Scientist: The target is a nucleoside 2-deoxyribosyltransferase from Alphaproteobacteria: MRIYLSGPISGASCEEIADWRMQAAAMLPAGVDVYDPASSPYDAELASDVPKTPSAALARLMHGRLVVDRNKHIIQSSDVMLANFLHSDRASIGSIGEIFWANAFRIPIVIVREQSGNVHDHAMLNAIASVVTSSLEGGCEAALNILGTDARVGGHG

The starting binder is a nanobody, numbered sequentially along its chain: DVQLVESGGGLVQPGGSLRLSCAYSGSTSTLLAMDWYRQAPGKERELVAGIPAVFPDSADSTNYADSVKGRFTISRDSAKNTVYLQMNSLKPEDTAVYYCNARYWDGFRTYNYWGQGTQVTVSS

Modelled complex:
């Protein structure tokens, strides 16, 4: 069973991007595979020394498209999306796009955000979410409930 | 690769105690948590207890299955790379193979490493 982690990366520090994702991964039990493409080694590989075979210009043009196609594929193979917007004061176009892919693929979506004042508190997102929660722990619990597992949020954050 | 070795299983009478140990090797990936699971014959593997390895001051908490809460205690000695399960007031229902699990994060996904298991038998 696979949970896909979605959330803002633009305007956040590397530590902020990785911190909640690592906390979520730590809370989820061993029987659940957690995917976080925001920190993907594949993206680092594409951004590093381009293999001598392809031109650097072509690799840069294809980088964004490759990320989009990869993430769409991983989402399509996932069982639940956990979208975390806690502490986000800017709309995340990337995460919103991923949510609508999950909706189109009929993948349940758990949204984690503050009860009020979050820019992602939007009628369209509220309408397609299976659950909206106000804590990361609550989001992980909701994702496990959707997967039909009785395992508690384990592994701790 | 991470390797895990459980020990401390055996035969014990109801009401007895055992202490399980799991020695783990290091990794370049981030250790997220150490867990004990158990599997009775014909049943699915279930979480018994878990202890986090990250965020120990702010988000650190142990977790127990309801059936063992108050009887079992998980602990970790990071200096020895060992996790323990102290099992008190043992019941016949606790009879199972006990597995150690280490959950790692490589920056992209979670990875789980399992020991071979140690048998615990509680019988009168």
């Amino acid at each position: 069973m696979r949970i896909y982690l979605s959330g803002p990366i633009s305007g956040a520090s590397c530590e902020e991007i990785a911190d909640w994702r690592m906390q979520a991964a730590a809370m989820l039990p061993a029987g659940v595979d957690v995917y976080d493409p925001a920190s993907s080694p594949y993206d680092a590989e594409l951004a590093s020394d381009v293999p001598k075979t392809p031109s650097a210009a072509l690799a840069r043009l294809m980088h964004g498209r490759l990320v989009v196609d990869r993430n769409k594929h991983i989402i399509q193979s996932s069982d639940v999306m956990l979208a975390n917007f806690l502490h986000s004061d800017r709309a995340s176009i990337g995460s919103i796009g991923e949510i609508f892919w999950a909706n189109a693929f009929r993948i349940p979506i758990v949204i984690v955000r503050e009860q009020s004042g979050n820019v992602h508190d939007h009628a369209m997102l509220n309408a397609i979410a299976s659950v909206v929660t106000s804590s990361l722990e609550g989001g992980c619990e909701a994702a496990l409930n959707i997967l039909g597992t009785d395992a508690r949020v384990g592994g701790h954050g | 690769d991470v390797q895990l070795v459980e020990s401390g299983g055996g035969l014990v009478q109801p009401g007895g105690s055992l202490r399980l140990s799991c020695a783990y090797s290091g990794s370049t990936s981030t250790l997220l948590a150490m867990d004990w699971y158990r599997q009775a014959p014909g049943k699915e593997r279930e979480l018994v207890a878990g202890i986090p390895a990250v965020f120990p001051d702010s988000a650190d908490s142990t977790n127990y299955a309801d059936s063992v809460k108050g009887r079992f205690t998980i602990s970790r000695d990071s200096a020895k790379n060992t996790v323990y399960l102290q099992m008190n007031s043992l019941k016949p229902e606790d009879t199972a193979v006990y597995y150690c699990n280490a959950r790692y994060w490589d920056g992209f996904r979670t990875y789980n490493y399992w020991g071979q298991g140690t048998q615990v038998t509680v019988s009168s």

Where do they meet?

Colleague: The site runs from a target helix (M22 to M27) through a loop (L28 to V32) and a strand (D33 to Y35) to S40, with R152 nearby. The nanobody's CDR1 and CDR2 cover the helix, while CDR3 lines the loop and strand. All structures and binding changes here are computed predictions, not observations.

Scientist: With that design as the baseline, what does W105I in CDR3 do?

Colleague: Predicted binding is reduced. The tryptophan lies against target M22, A25 and D36, and isoleucine probably covers too little of that surface. The candidate has no reliable placement, so this is inferred from the baseline.

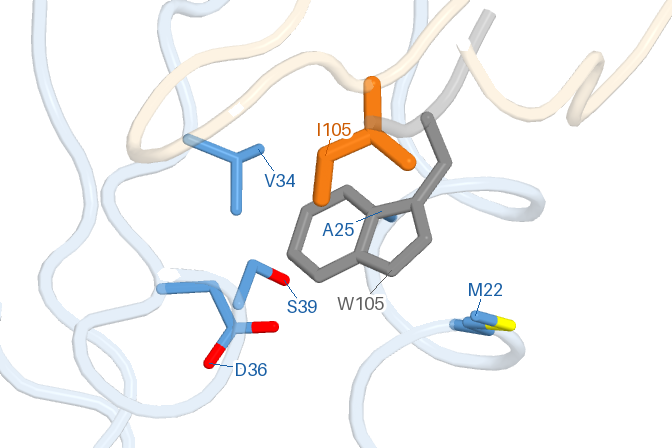
W105I near target M22, A25 and D36, with the old side chain gray, the new one orange and target residues blue. Throughout, dashed lines are the polar contacts of just the one model drawn; the text follows the consensus of the predictions, so the two can differ.

Scientist: What about G50Y in CDR2?

Colleague: It reduces predicted binding. The glycine only grazes target H156. A tyrosine ring may not fit there, though its position is uncertain.

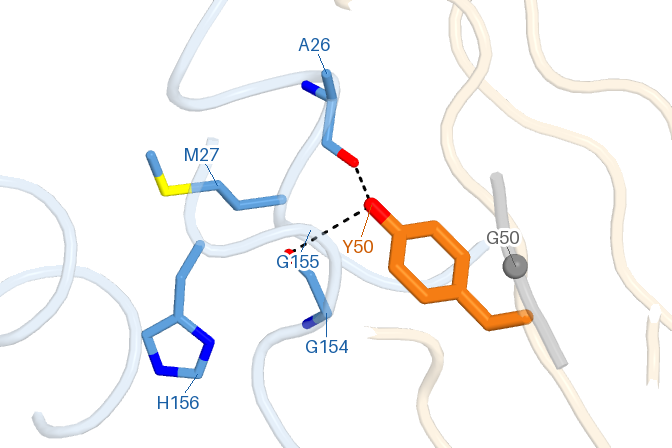
G50Y near target A26, M27 and H156.

Scientist: And R109P in CDR3?

Colleague: Predicted binding is essentially unchanged. The arginine rests on target Y35 and hydrogen-bonds to it. Proline cannot make that side-chain bond, which suggests it is dispensable, but the candidate's pose is unresolved. The baseline stays.

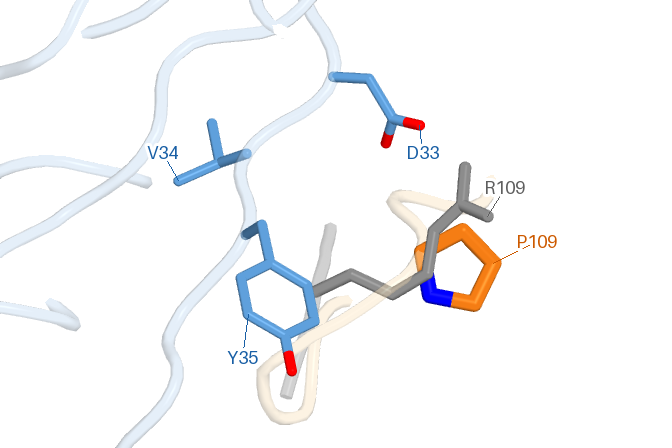
R109P beside target D33, V34 and Y35.

Scientist: How does L32Y in CDR1 fare?

Colleague: Predicted binding is reduced. Leucine sits on a nonpolar helix patch formed by target M22, A25 and A26. The complex with tyrosine is uncertain, but a longer, polar-tipped side chain plausibly suits that patch less well.

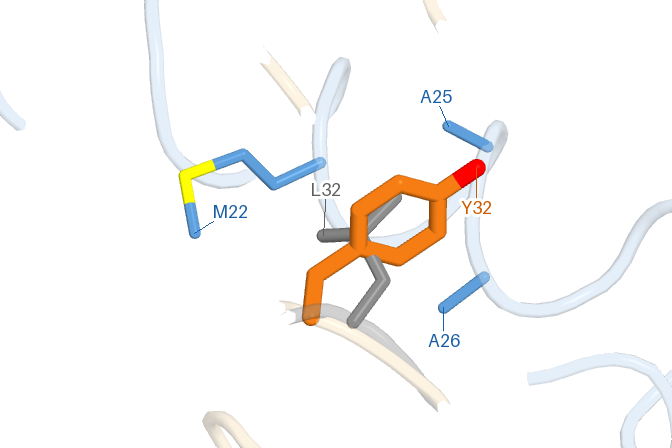
L32Y beside target M22, A25 and A26.

Scientist: Suppose F108Y and R109Y go into CDR3 together.

Colleague: The pair reduces predicted binding. Binder F108 nestles against target Y35, P37 and S40 and bonds backbone to backbone with D36, while R109 holds Y35. An added hydroxyl or neighbouring ring could disturb this, but with no dependable pose and both changed together, neither can be singled out.

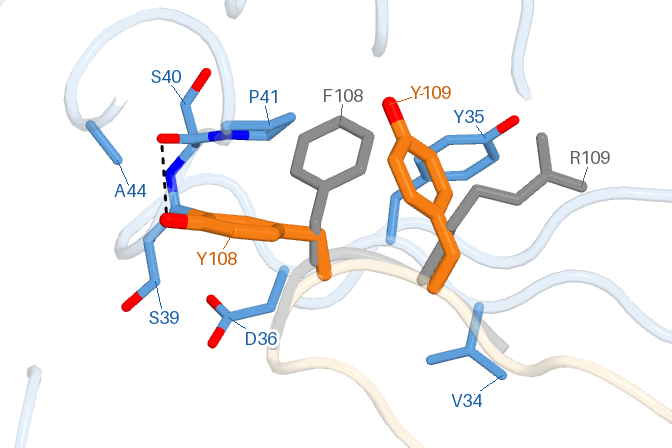
F108Y and R109Y near target Y35, D36 and S40.

Scientist: What happens with T110E, also in CDR3?

Colleague: Predicted binding is reduced. The threonine touches target A25 and V34, and both its backbone and its hydroxyl hydrogen-bond to the V34 backbone. Glutamate's placement is unclear, but it probably brings too much length and charge into that close pairing.

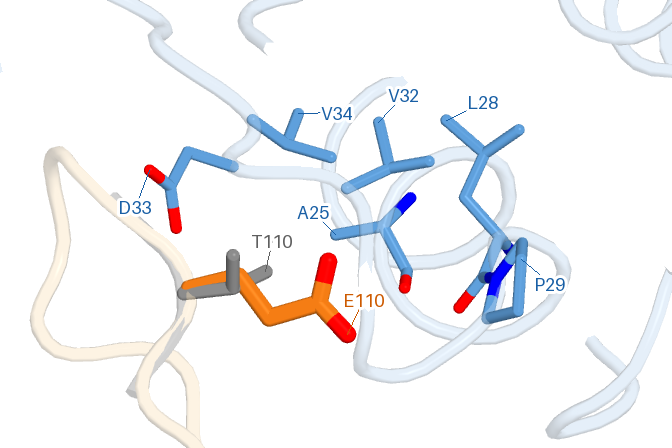
T110E laid onto the earlier design's pose, near target A25, D33 and V34.

Scientist: And W105F?

Colleague: Phenylalanine reduces predicted binding, with no trustworthy pose. Since isoleucine does so too, being hydrophobic or aromatic seems insufficient. Tryptophan's broad double ring may be needed to span target M22, A25 and D36.

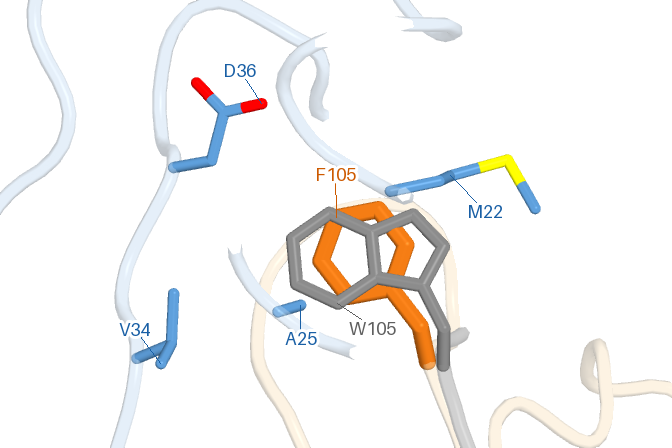
W105F near target M22, A25 and D36.

Scientist: What does T110A give?

Colleague: Predicted binding is reduced, and the pose is uncertain. Alanine lacks the hydroxyl that bonds to target V34 and offers less surface to A25. Taken with glutamate, this suggests the position wants threonine's compact shape and hydroxyl.

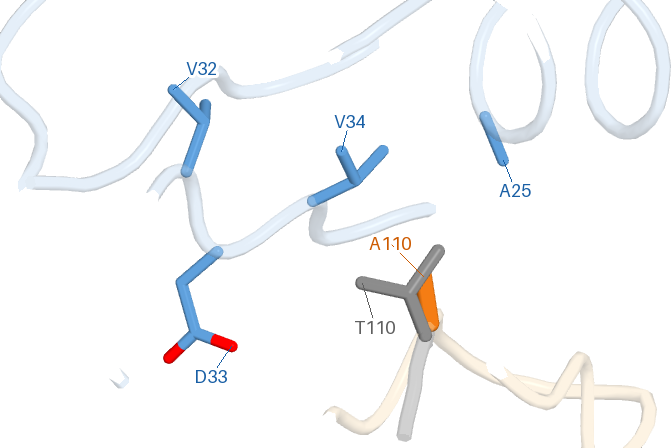
T110A near target A25, D33 and V34.

Scientist: How about G107E in CDR3?

Colleague: Predicted binding is improved. The glycine skims target D36, S39 and S40, and the glutamate only skims S39, S40 and P41. Elsewhere, binder F55 gains contact with target M27. These contacts don't clearly explain the improvement, but the candidate becomes the baseline.

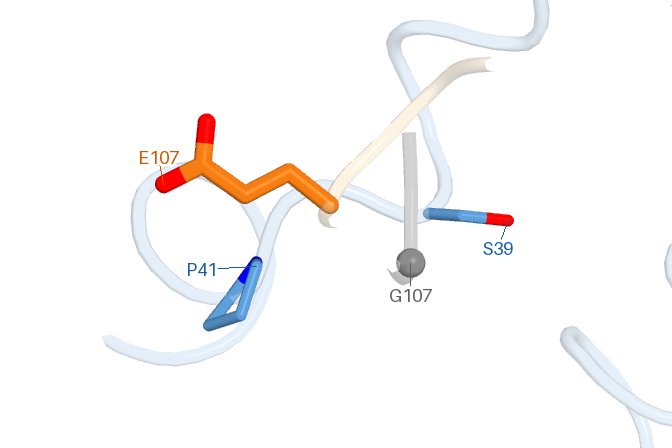
G107E beside target S39 and P41.

Scientist: On that baseline, what does F55T in CDR2 do?

Colleague: It leaves predicted binding about the same. The phenylalanine lies on target Q23 and M27, whereas threonine makes no lasting contact and the nanobody shifts. The ring appears nonessential, and the baseline is kept.

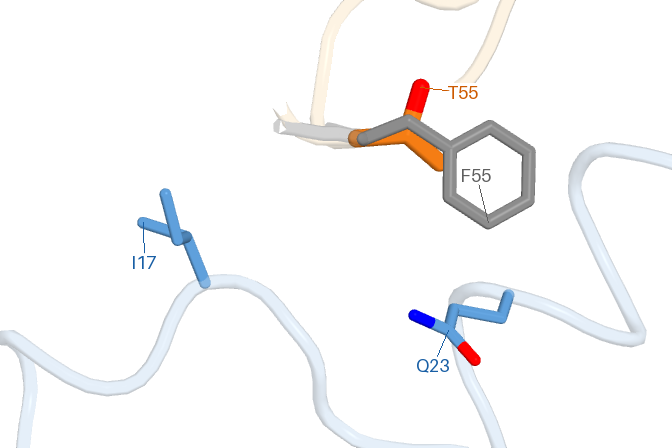
F55T near target I17 and Q23, with the old binder laid onto the new pose.

Scientist: And E107H with R109I?

Colleague: Predicted binding is greatly reduced, with no settled pose. Binder E107 brushes target S39 to P41, and in this baseline R109 forms a salt bridge with target D33 besides holding Y35. Isoleucine can make neither polar bond. Yet proline was tolerated earlier, so losing arginine is not a full explanation, and the histidine may contribute.

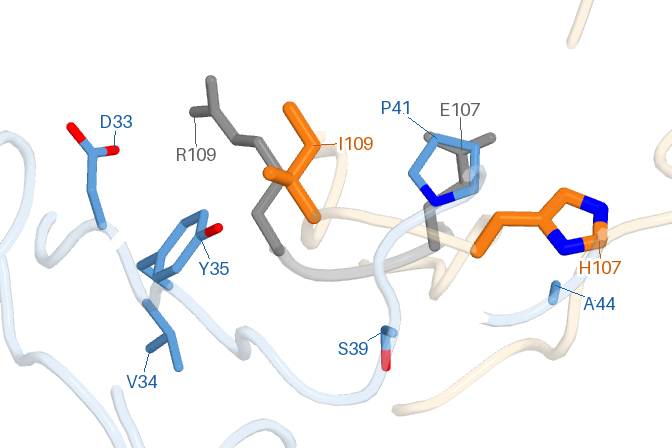
E107H and R109I near target D33, Y35, S39 and P41.

Scientist: What comes of P52I in CDR2?

Colleague: It improves predicted binding. The proline has no consistent target contact in this baseline, while isoleucine reaches target A26, M27 and G154. Binder F55 gives up M27, so the branched nonpolar side chain seems to take over that part of the helix. This is the new baseline.

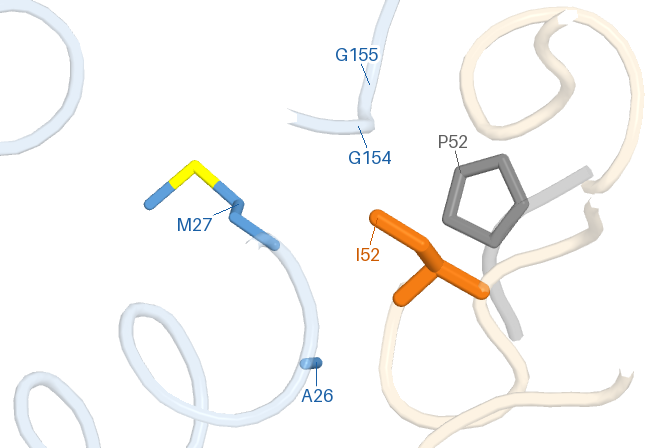
P52I beside target A26, M27 and G154.

Scientist: What about R109I with N112D in CDR3?

Colleague: Predicted binding is sharply reduced. In the baseline, binder R109 engages target Y35, and N112 rests on A30 and hydrogen-bonds to its backbone. The candidate cannot be placed reliably. Removing a positive charge and adding a negative one near target D33 may be unfavorable, but the effects aren't separated.

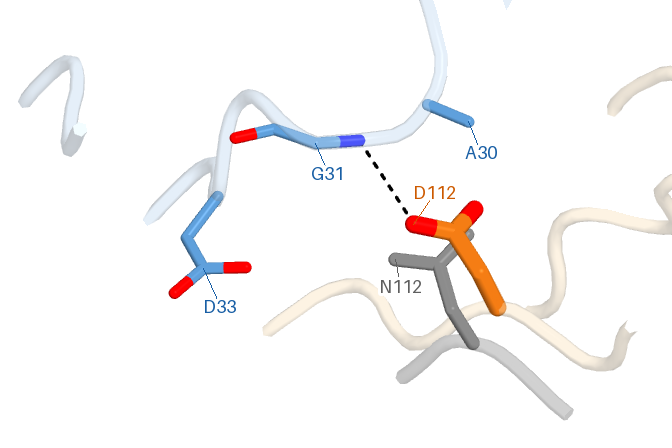
N112D, from the pair with R109I, near target A30, G31 and D33.

Scientist: And A33I in CDR1?

Colleague: It greatly reduces predicted binding. The alanine just brushes target A26. Isoleucine may crowd the helix or neighbouring binder residues, though there is no firm pose to confirm it.

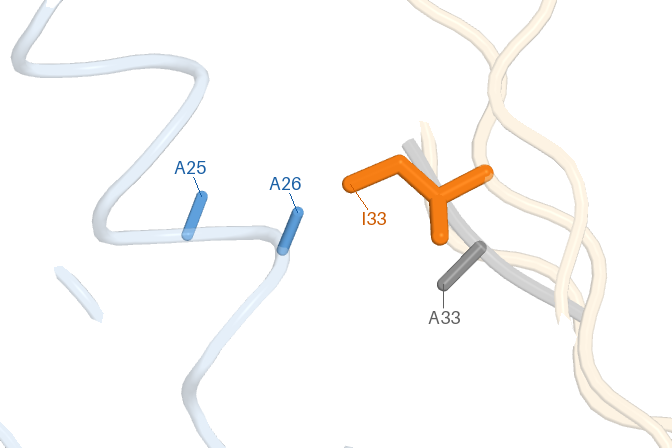
A33I near target A25 and A26.

Scientist: How do D35L in CDR1 and R103H in CDR3 fare together?

Colleague: Predicted binding is strongly reduced, and the pose is unresolved. Binder D35 hardly meets target A30, but R103 lies on P29 and hydrogen-bonds to the backbone of A25, A26 and L28. Carbonyls at a helix end suit a long, positive donor, which histidine probably cannot replace. Losing the aspartate could also matter.

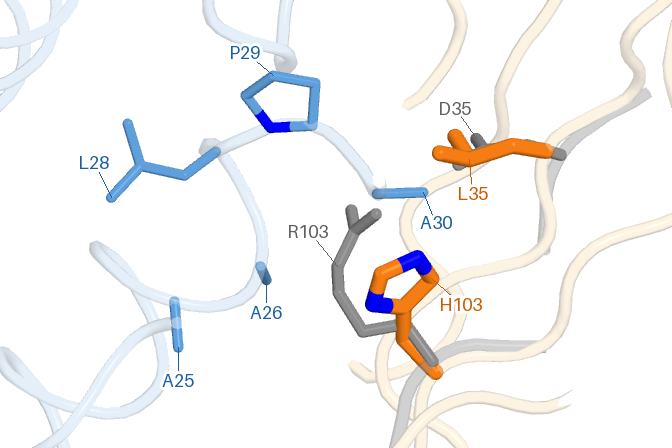
D35L and R103H laid onto the earlier design's pose, near target A25, A26 and L28 to A30.

Scientist: What about N101S with N112D, both in CDR3?

Colleague: Predicted binding is improved. Position 101 only grazes target A30 before and after. Binder D112 still rests on A30 but hydrogen-bonds to the G31 backbone instead, despite the like charge of target D33 nearby. Binder R103 trades its A26 bond for bonds to the P29 and V32 backbone. That rearranged grip may explain the gain, though neither substitution is isolated. Both enter the baseline, and N112D evidently can be accommodated with R109 present.

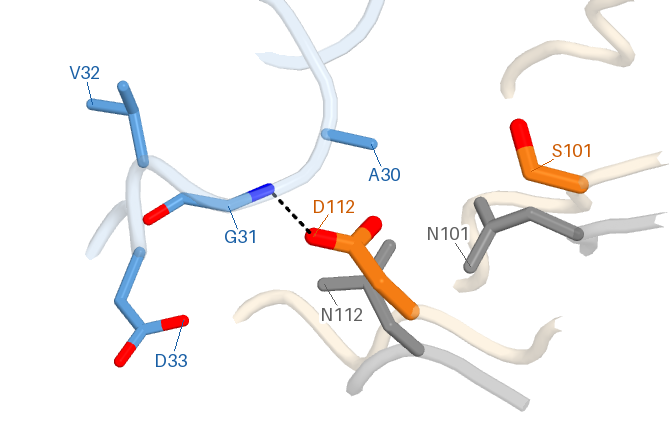
N101S and N112D near target A30, G31, V32 and D33.

Scientist: What does R103K do?

Colleague: Predicted binding is roughly unchanged. Lysine keeps the bonds to the target backbone at P29 and V32 but drops those at A25 and L28. Meanwhile, binder D35 forms a salt bridge with target R152, and binder L47 and N63 meet R152 and V153 respectively, perhaps compensating. The baseline retains arginine.

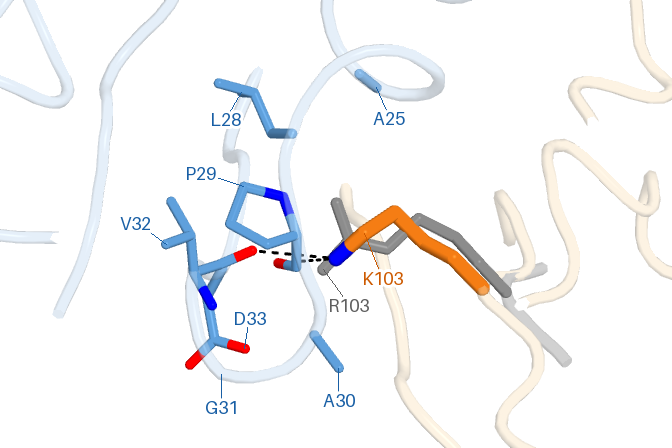
R103K near target A25, L28, P29 and V32.

Scientist: And F55T with S58G in CDR2?

Colleague: Together they improve predicted binding. The phenylalanine's contact with target Q23 gives way to threonine's faint touch on A18, while binder V54 and P56 settle onto Q23. Position 58 makes no persistent contact either way, but glycine may let the loop reshape. F55T alone was neutral on an earlier baseline, so the gain could reflect S58G, the pairing or the changed background. Both are kept.

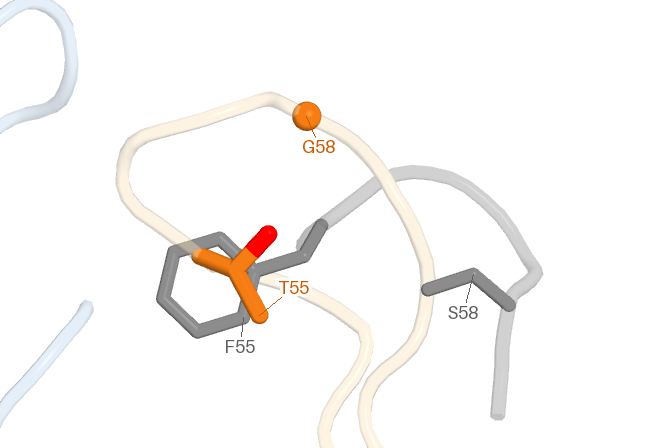
F55T and S58G with the old binder laid onto the new pose and no target residue close enough to be drawn.

Scientist: Which design is best overall?

Colleague: That candidate, which carries P52I, F55T, S58G, N101S, G107E and N112D. Its predicted binding is greatly improved over the start, and its interface is modelled with confidence.

Its sequence is: DVQLVESGGGLVQPGGSLRLSCAYSGSTSTLLAMDWYRQAPGKERELVAGIIAVTPDGADSTNYADSVKGRFTISRDSAKNTVYLQMNSLKPEDTAVYYCSARYWDEFRTYDYWGQGTQVTVSS

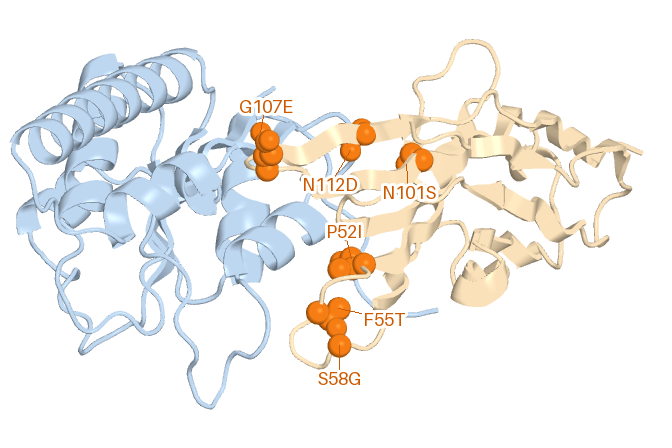
The whole final complex, with the target pale blue, the binder pale orange and side chains that differ from the start as orange spheres.

Scientist: So what does this target want from a binder?

Colleague: The predictions favor nonpolar cover for the target helix: binder L32 and W105 over M22 and A25, I52 on A26 and M27, and V54 and P56 at Q23. The target loop suits a long, positive donor at binder 103, arginine or lysine, with binder Y37, D112 and W114 around A30. Along the strand, they favor backbone pairing through binder F108 and T110, with threonine's hydroxyl bonding to target V34. Binder R109 and D35 complement the charges of target D33 and R152, although the arginine's necessity is uncertain.

They argue against bulk at binder 33 and 50, tyrosine at 32, smaller side chains at 105, and alanine or glutamate at 110. The pairs containing R109I or R109Y, and D35L with R103H, are also best avoided.